# Minibinder design against a mycothiol-dependent maleylpyruvate isomerase domain protein

The target was a mycothiol-dependent maleylpyruvate isomerase metal-binding domain-containing protein from Mycobacteriales.

Target sequence: MNSTTDTENTGTENTSPASTSTPADPRPAYAVATSWLTEILRGIHPDQLDAPTPCTEFDVRTLSAHVVGTGRRAVALASGVDVTTIPSVADTHDPQAYADAVAQAVELWRDDAKLAAQVKVPWGEVPGAGALWGYVNETMVHAWDLAVATGQPAEGDPDVAAAALVIARQFIPAQIRELSDVPFGPVVEPRPDAGPTEQLANWSGRPAWQR

Starting binder sequence: MTDAERRLQEHLEFLRDLRDYLRDEHPGVAEAFSRALPYFEGMEDPEEASFRFSRFLWGVADSQGQLIFERFVRERR

The two are predicted to dock like this:
């Protein structure tokens, strides 16, 4: 039996990921996720903009503008700008505005020291790597929301989705998982054939999507 | 107290404020936050607690309460 130890890139089942002290680098995953969401945004037809999405507060138009805001917030976070000065729902849903924002975010986050440094979010200072993993998760889930709402292929890169899901599962304490209430939405059991992107969306309170 | 401990206390205060903000309109969510607080308060390593707290909050915000979360943040200031 191969030993399951604390080496980089091991997917050992003998220890939880939380027991290893080697943090995964979120930057390759962020680049892949944002590239895919850019493709999804470009594939939206104008007659789909008022359609509902699995993110129940947003239709396609508003969710697309929200992801532009999220991309701009990733830039602000890397730059030490208070993210709350950047609207959560941007003034545009233009795919090019998103692409421009995330290209800038990818460039700014190349700074290795930024991942280790504390960055300011609304609840205080957090490690930059943790914040960027939050954006990877949000990007993948919103790409899924938009893809299913607009009839586009809804599975992104399986390795990125699986990594985000492992991380997401570590952080919902068992004592709150059994509660369901708006605005949370319950954790949803994936269908048997769900790919890892859908499983991540289900973990984030999205039910099996039916048009 | 150390800088890491101070940052953790700042995070916990945010969650207590959010719990209180939601008490009347979303009592189930406020109860979930009341249950989550001891988990983070009981962790030995404040750096690890802060990392997990950040991931917890992102998971909550990504679920179905993004506009409510944004309203709270704006009003808290």
């Amino acid at each position: 039996m191969n030993s399951t130890t604390d080496t980089e890139n091991t997917g050992t089942e003998n220890t939880s990921p939380a027991s290893t002290s080697t943090p995964a680098d979120p930057r390759p995953a962020y680049a892949v996720a944002t590239s895919w969401l850019t493709e999804i945004l470009r594939g939206i037809h104008p007659d789909q903009l008022d359609a509902p999405t699995p993110c129940t507060e947003f239709d396609v138009r508003t969710l697309s503008a929200h992801v532009v805001g999220t991309g701009r917030r990733a830039v602000a976070l890397a730059s030490g700008v208070d993210v709350t000065t950047i609207p959560s729902v941007a003034d545009t849903h233009d795919p090019q505005a998103y692409a421009d924002a995330v290209a800038q975010a990818v460039e700014l986050w190349r700074d290795d020291a930024k991942l280790a440094a504390q960055v300011k979010v609304p609840w205080g200072e957090v490690p930059g790597a943790g914040a960027l993993w939050g954006y990877v998760n949000e990007t993948m889930v919103h790409a899924w929301d938009l893809a299913v709402a607009t009839g586009q292929p809804a599975e992104g890169d399986p390795d990125v989705a699986a990594a985000a899901l492992v991380i997401a599962r570590q952080f919902i304490p068992a004592q709150i998982r059994e509660l369901s209430d708006v605005p949370f939405g319950p954790v949803v059991e994936p269908r048997p054939d769900a790919g890892p992107t859908e499983q991540l969306a289900n973990w984030s309170g999205r039910p099996a999507w039916q048009r | 107290m150390t800088d890491a401990e101070r940052r953790l206390q700042e995070h916990l205060e945010f969650l207590r404020d959010l719990r209180d903000y939601l008490r009347d309109e979303h009592p189930g969510v406020a109860e979930a936050f009341s249950r989550a607080l001891p988990y983070f308060e009981g962790m030995e390593d404040p750096e690890e607690a802060s990392f997990r707290f950040s991931r917890f909050l992102w998971g909550v915000a990504d679920s179905q309460g993004q506009l409510i979360f944004e309203r709270f943040v704006r009003e808290r200031r």

All structures and binding effects here were predicted by a model, and experiments might show otherwise.

## Round 1: A32L and E70S

Our calculations indicated that A32L with E70S disfavored complex formation. Binder Leu32 rested against target Phe184, as alanine had. In helix 4, Ser70 gave up the glutamate's salt bridge to target Arg73 and only grazed target Ser88. Losing that charge pair was a plausible cause, though contacts also shifted around binder Ser54 and Asp62.

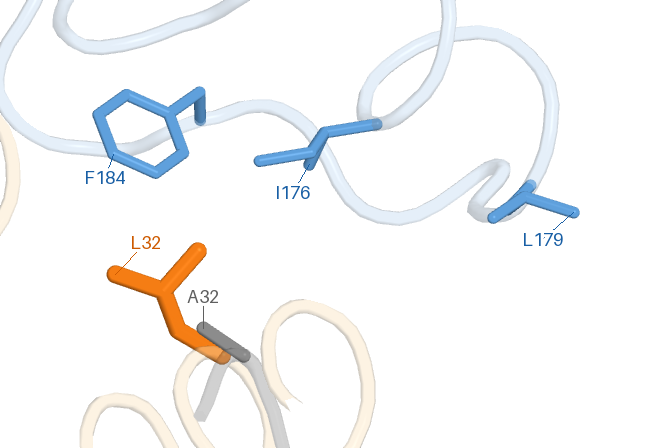
A32L near target Ile176, Leu179 and Phe184, with the old side chain gray, the new one orange and target residues blue. In every panel, a dashed line is a polar contact in that particular model; some don't hold up in repeat predictions, and the text doesn't count them.

## Round 2: E10R and F56N

Applied to the parent sequence, E10R and F56N yielded a much looser predicted binder. Position 10 left target Gly124 and only brushed Trp123. In helix 3, Phe56 had covered target Pro173 and Ile176, whereas the small, polar asparagine met Gly134 instead. Lost hydrophobic contact may have contributed, as may the charge reversal in helix 1.

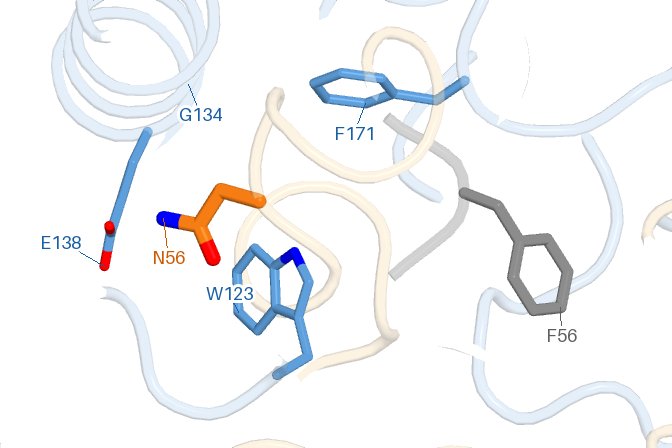
F56N with target Trp123, Gly134, Glu138 and Phe171, the old binder laid onto the new pose.

## Round 3: D62Q and L67H

After D62Q and L67H, the binder was predicted to hold the target about as tightly as the parent sequence, which was retained. Binder Asp62 had hydrogen-bonded to target Asn137 while sitting near the like-charged Glu138. Neutral glutamine removed that clash of charges and bonded to the Glu138 backbone instead. Binder His67 kept its backbone bond to target Glu57 but lost the leucine's packing against Glu57 and Phe58. Gains and losses may have cancelled.

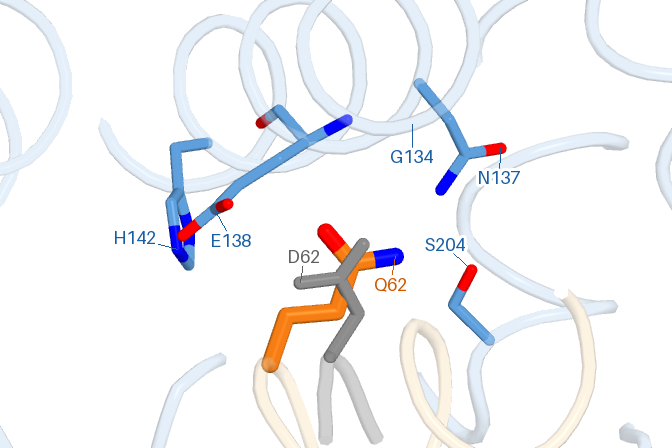
D62Q beside target Asn137, Glu138 and His142.

## Round 4: F14L and D62S

Introducing F14L and D62S lowered the predicted affinity. In helix 1, Phe14 had spanned target Pro122 and Trp123, but leucine reached only the tryptophan, and binder Glu10 and His11 lost packing nearby. Binder Ser62 no longer touched target Asn137 or Glu138, keeping just a backbone bond to Arg206. Both replacements reduced contact, so either could have been responsible.

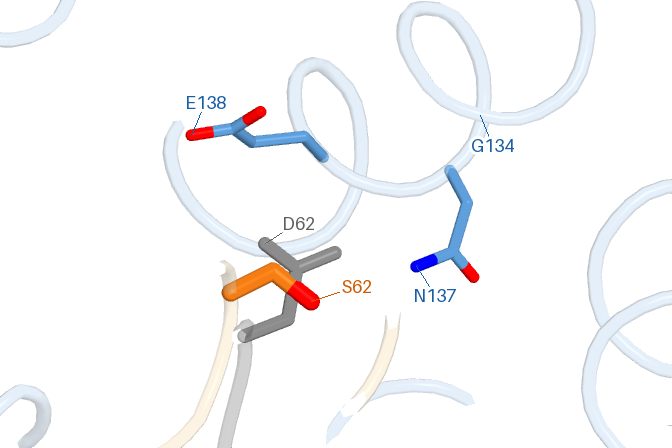
D62S near target Gly134, Asn137 and Glu138.

## Round 5: F14S and R77Q

With F14S and R77Q, the modelled interaction was severely undermined. The variant could not be placed reliably, so its contacts were unknown. Binder Arg77 had only skimmed target Pro122, whereas Phe14 had lain against both Pro122 and Trp123. Exchanging that ring for a small polar group seemed the likelier cause.

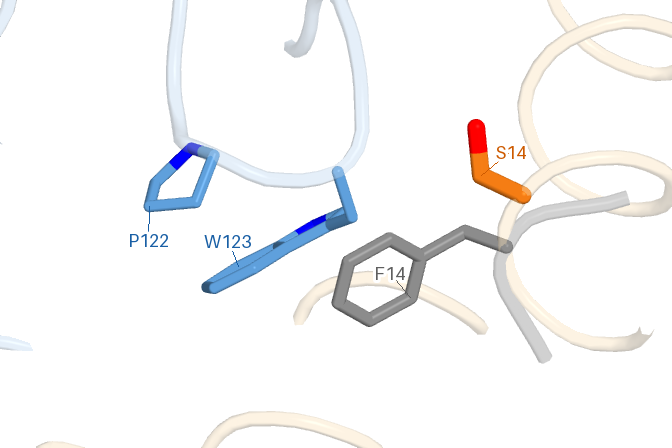
F14S beside target Pro122 and Trp123.

## Round 6: R7L and L57Y

Compared with the parent sequence, R7L plus L57Y was computed to be strongly negative for binding. No dependable binding arrangement emerged. Binder Arg7 had hydrogen-bonded to target Gln118, which a leucine side chain cannot do. Binder Leu57 had nestled against target Trp123, where a larger tyrosine may not have fitted.

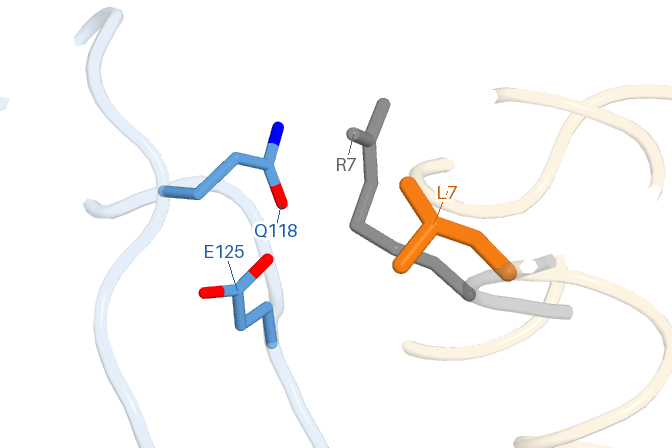
R7L near target Gln118 and Glu125, the variant laid onto the earlier design's pose.

## Round 7: I68L and V73A

Our calculations indicated that I68L with V73A strongly disfavored complex formation. Neither new helix 4 residue kept a consistent contact with the target. Binder Ile68 had been marginal, just reaching target Glu57, but Val73 had bridged target Thr84 and Pro122. Alanine was probably too short for that role, although an effect of Leu68 could not be excluded.

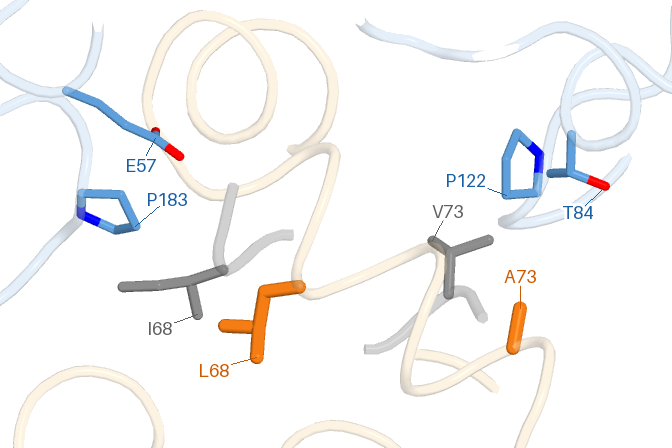
V73A and I68L with target Glu57, Thr84, Pro122 and Pro183.

## Round 8: F14Y and F53H

Applied together, F14Y and F53H yielded a far looser predicted binder, with no trustworthy placement on the target. Both binder phenylalanines had touched target Trp123, and Phe14 also met Pro122. The replacements kept aromatic rings but added polar atoms, which may have been costly to bury on this hydrophobic patch.

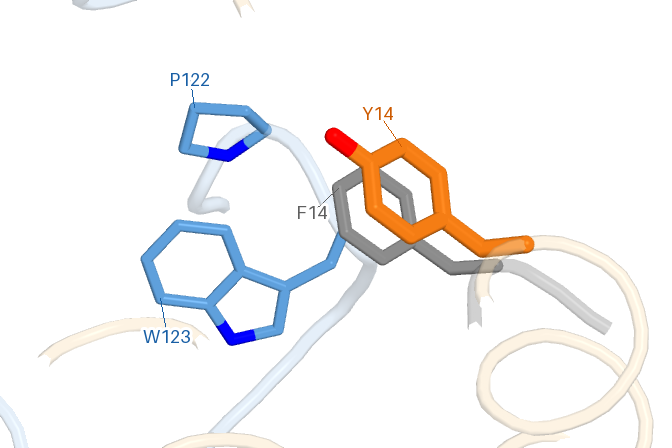
F14Y beside target Pro122 and Trp123.

## Round 9: R52K and F53W

After R52K and F53W, the binder's predicted grip roughly matched that of the parent sequence, which stayed in place. Binder Lys52 leaned on target Phe171 as arginine had. Trp53 lost the phenylalanine's steady contact with target Trp123, while binder Arg77 gained a hydrogen bond to target Thr84. The contact at position 53 thus appeared dispensable in this setting.

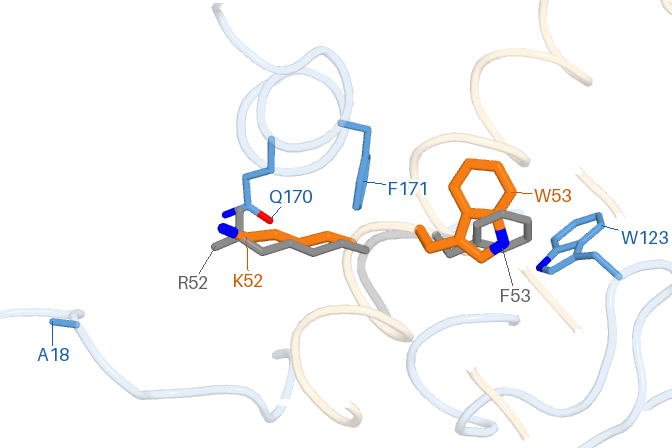
R52K and F53W with target Trp123, Gln170 and Phe171.

## Round 10: R7F and A36E

Introducing R7F and A36E sharply lowered the predicted affinity and left the binder's position uncertain. Phenylalanine could not reproduce the hydrogen bond from binder Arg7 to target Gln118. In helix 2, Ala36 had faced target Ile176, a hydrophobic neighbor poorly suited to glutamate. Either mismatch might have explained the result.

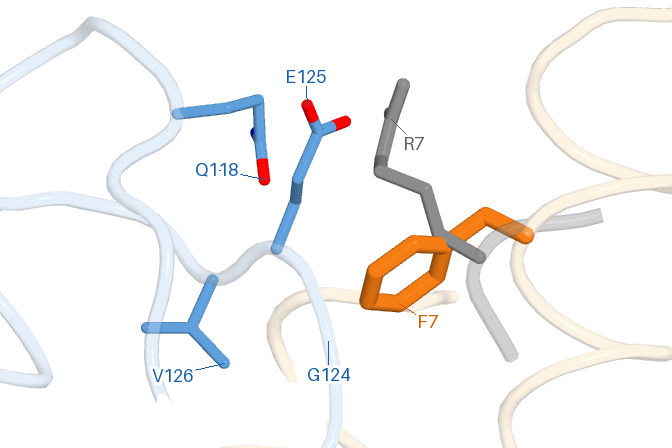
R7F near target Gln118, Gly124 and Glu125, the variant laid onto the earlier design's pose.

## Round 11: F56G and V60Y

With F56G and V60Y, the modelled interaction was essentially undisturbed, and neither replacement was adopted. Binder Gly56 gave up the packing against target Pro173 and Ile176, while position 60 moved its contact from target Phe184 to Pro183. The larger tyrosine may have compensated for the missing ring. The result cautioned against blaming round 2 solely on the loss of Phe56.

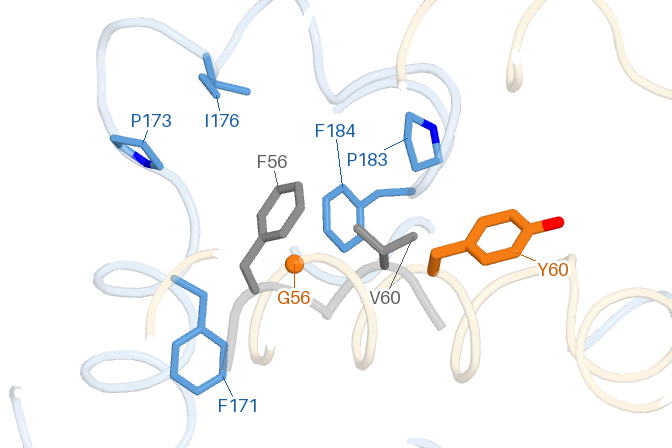
F56G and V60Y with target Pro173, Ile176, Pro183 and Phe184.

## Round 12: R52A and Q64N

Compared with the parent sequence, R52A plus Q64N was computed to be positive for binding, and both were carried forward. Binder Ala52 still touched target Phe171, suggesting that a long charged side chain was unnecessary there. In the loop after helix 3, Gln64 had bonded to target Pro54, Thr56 and Gly205 and touched Phe184; asparagine kept only a bond to the Thr56 backbone.

Elsewhere, binder Val29 and Ala32 gained packing against target Val182 and Leu179, and Ser54 bonded to target Trp123. The shorter side chains may have let the binder settle better, but the local contacts did not explain the gain.

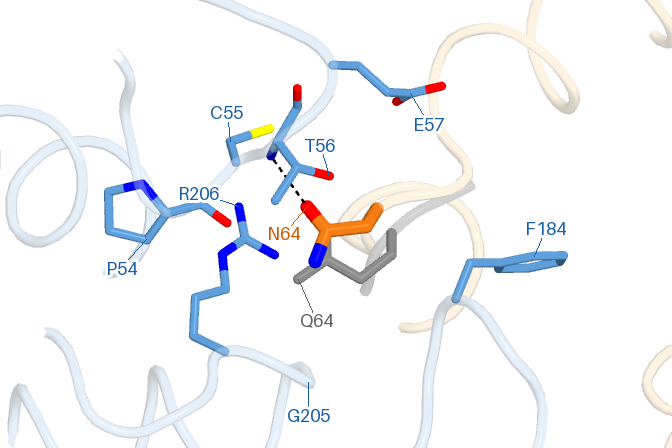
Q64N among target Pro54, Thr56, Phe184 and Gly205.

## Round 13: S63Q and L67A

Our calculations indicated that S63Q with L67A was neutral toward complex formation, so the round 12 design remained the parent sequence. Binder position 63 made only glancing contacts with either side chain. Ala67 lost the packing against target Glu57 and Phe58 but preserved the backbone bond to Glu57. As in round 3, the leucine side chain seemed to matter little.

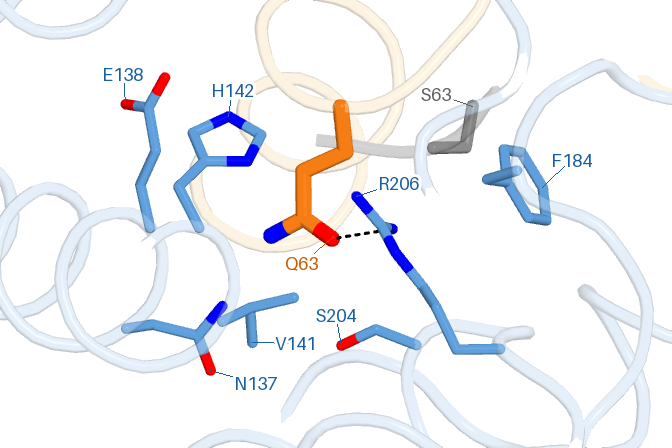
S63Q near target Phe184, Ser204 and Arg206.

## Round 14: E70M and R76W

Applied to the parent sequence, E70M and R76W yielded a much looser predicted binder that could not be positioned with confidence. Uncharged methionine could not sustain the salt bridge from binder Glu70 to target Arg73, echoing round 1. Binder Arg76 had scarcely reached target Pro122, but a bulky tryptophan there might also have interfered.

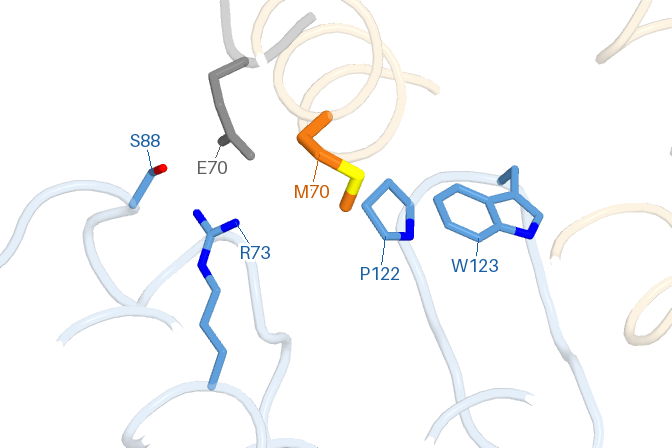
E70M near target Arg73 and Ser88, the variant laid onto the earlier design's pose.

## Round 15: N64D and Q66H

After N64D and Q66H, the binder was predicted to hold the target more tightly, and this variant became the parent sequence. Binder Asp64 kept the bond to the backbone of target Thr56 and added packing and a bond to its side chain, whose hydroxyl suits a carboxylate. Binder His66 retained the glutamine's contacts with target Glu57 and Phe58, while also packing against the target's own His66 and bonding to Ser88. Both replacements enriched this polar patch, and their contributions could not be separated.

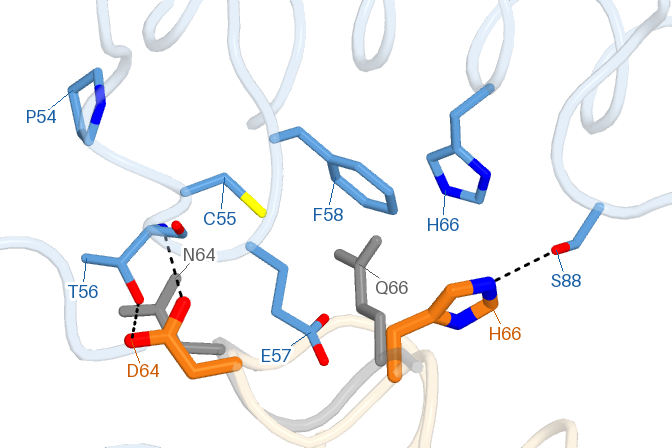
N64D and Q66H with target Thr56, Glu57, Phe58, His66 and Ser88.

## Round 16: H11Q and E70D

Introducing H11Q and E70D lowered the predicted affinity. Binder Gln11 preserved the histidine's contacts with target Trp123 and the Glu125 backbone but lost Gly124. Asp70 kept the salt bridge to target Arg73, yet binder His66 lost its bond to target Ser88, and Asp64 approached the like-charged target Glu57. The shorter acid may have shifted helix 4, or the histidine ring at position 11 may have been missed.

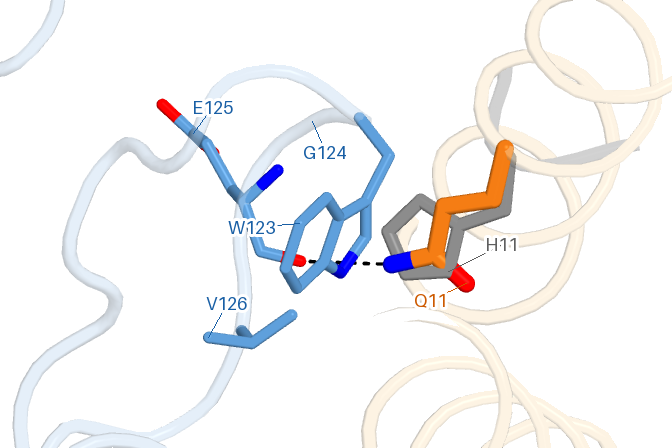
H11Q beside target Trp123, Gly124 and Glu125.

## Round 17: F14M and E70D

With F14M and E70D, the modelled interaction was badly undermined, and no reliable complex emerged. Binder Asp70 had still reached target Arg73 in round 16, so the larger loss pointed tentatively to position 14. Flexible methionine was probably a poor substitute for a flat ring against target Pro122 and Trp123.

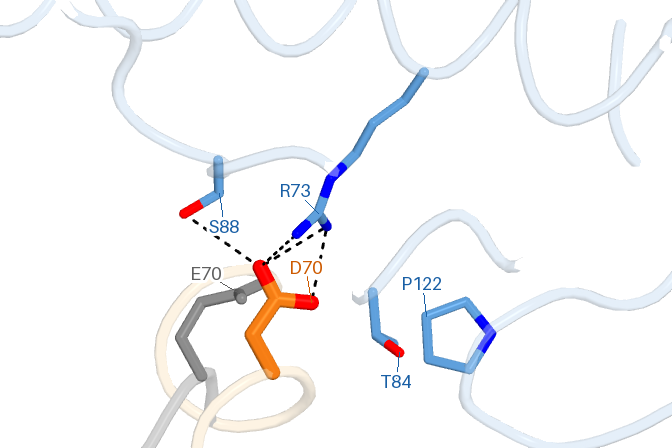
E70D near target Arg73, Thr84 and Ser88.

## Round 18: V29A and S54F

Compared with the parent sequence, V29A plus S54F was computed to be strongly negative for binding. Binder Ala29 still touched target Pro183, as valine had. Phe54 exchanged the serine's hydrogen bond to target Trp123 for added packing against Gly130 and Ala131. Meanwhile, binder Phe53 lost contact with target Trp123, and Trp58 with target Val121, suggesting that the new ring had displaced its neighbors.

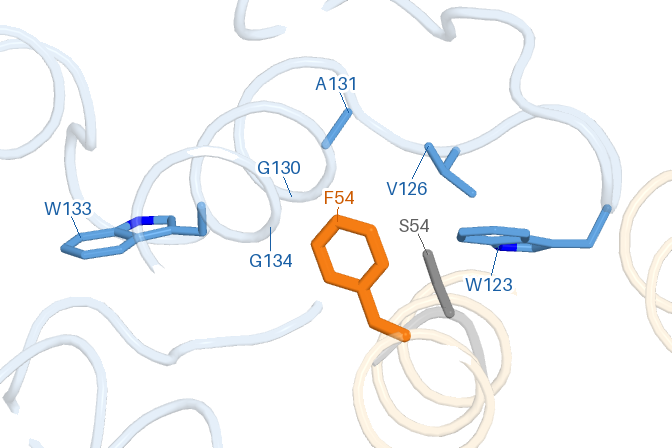
S54F among target Trp123, Val126, Gly130 and Ala131.

## What the predictions favored

The best design came from round 15. It differed from the start by R52A, Q64D and Q66H and was predicted to bind far better, with a confidently modelled interface.

Final binder sequence: MTDAERRLQEHLEFLRDLRDYLRDEHPGVAEAFSRALPYFEGMEDPEEASFAFSRFLWGVADSDGHLIFERFVRERR

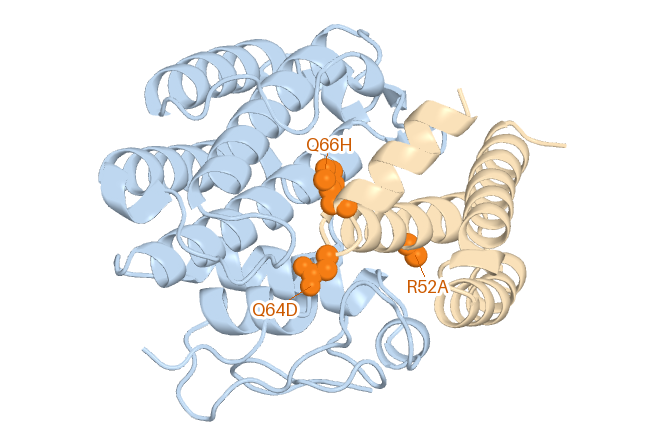
The final complex, with the target pale blue, the binder pale orange and side chains that differ from the start as orange spheres.

Because replacements came in pairs, preferences at single positions remained inferences. The predictions favored a largely hydrophobic cradle around target Trp123, formed by binder His11, Phe14, Phe53, Leu57, Trp58 and Phe69, with a small, hydrogen-bonding Ser54. Every variant lacking Phe14 fared worse. Binder Trp58, never varied, also reached target Val121, Ala131, Gly134, Tyr135 and Glu138, while Val73 bridged target Thr84 and Pro122. Nonpolar binder side chains covered target Phe171, Ile176 and Phe184, with alanine sufficient at position 52 and some latitude at 56 and 60 together.

At the polar edges, the predictions favored binder Arg7 against target Gln118, Asp64 against Thr56, His66 against Phe58 and Ser88, and Glu70 against Arg73. Binder positions 63 and 67 appeared tolerant. The changes to avoid, judging by the company they kept, were replacing Phe14 or Glu70, hydrophobic residues at 7, added bulk at 54 or 57, an acid at 36, and a shorter side chain at 73.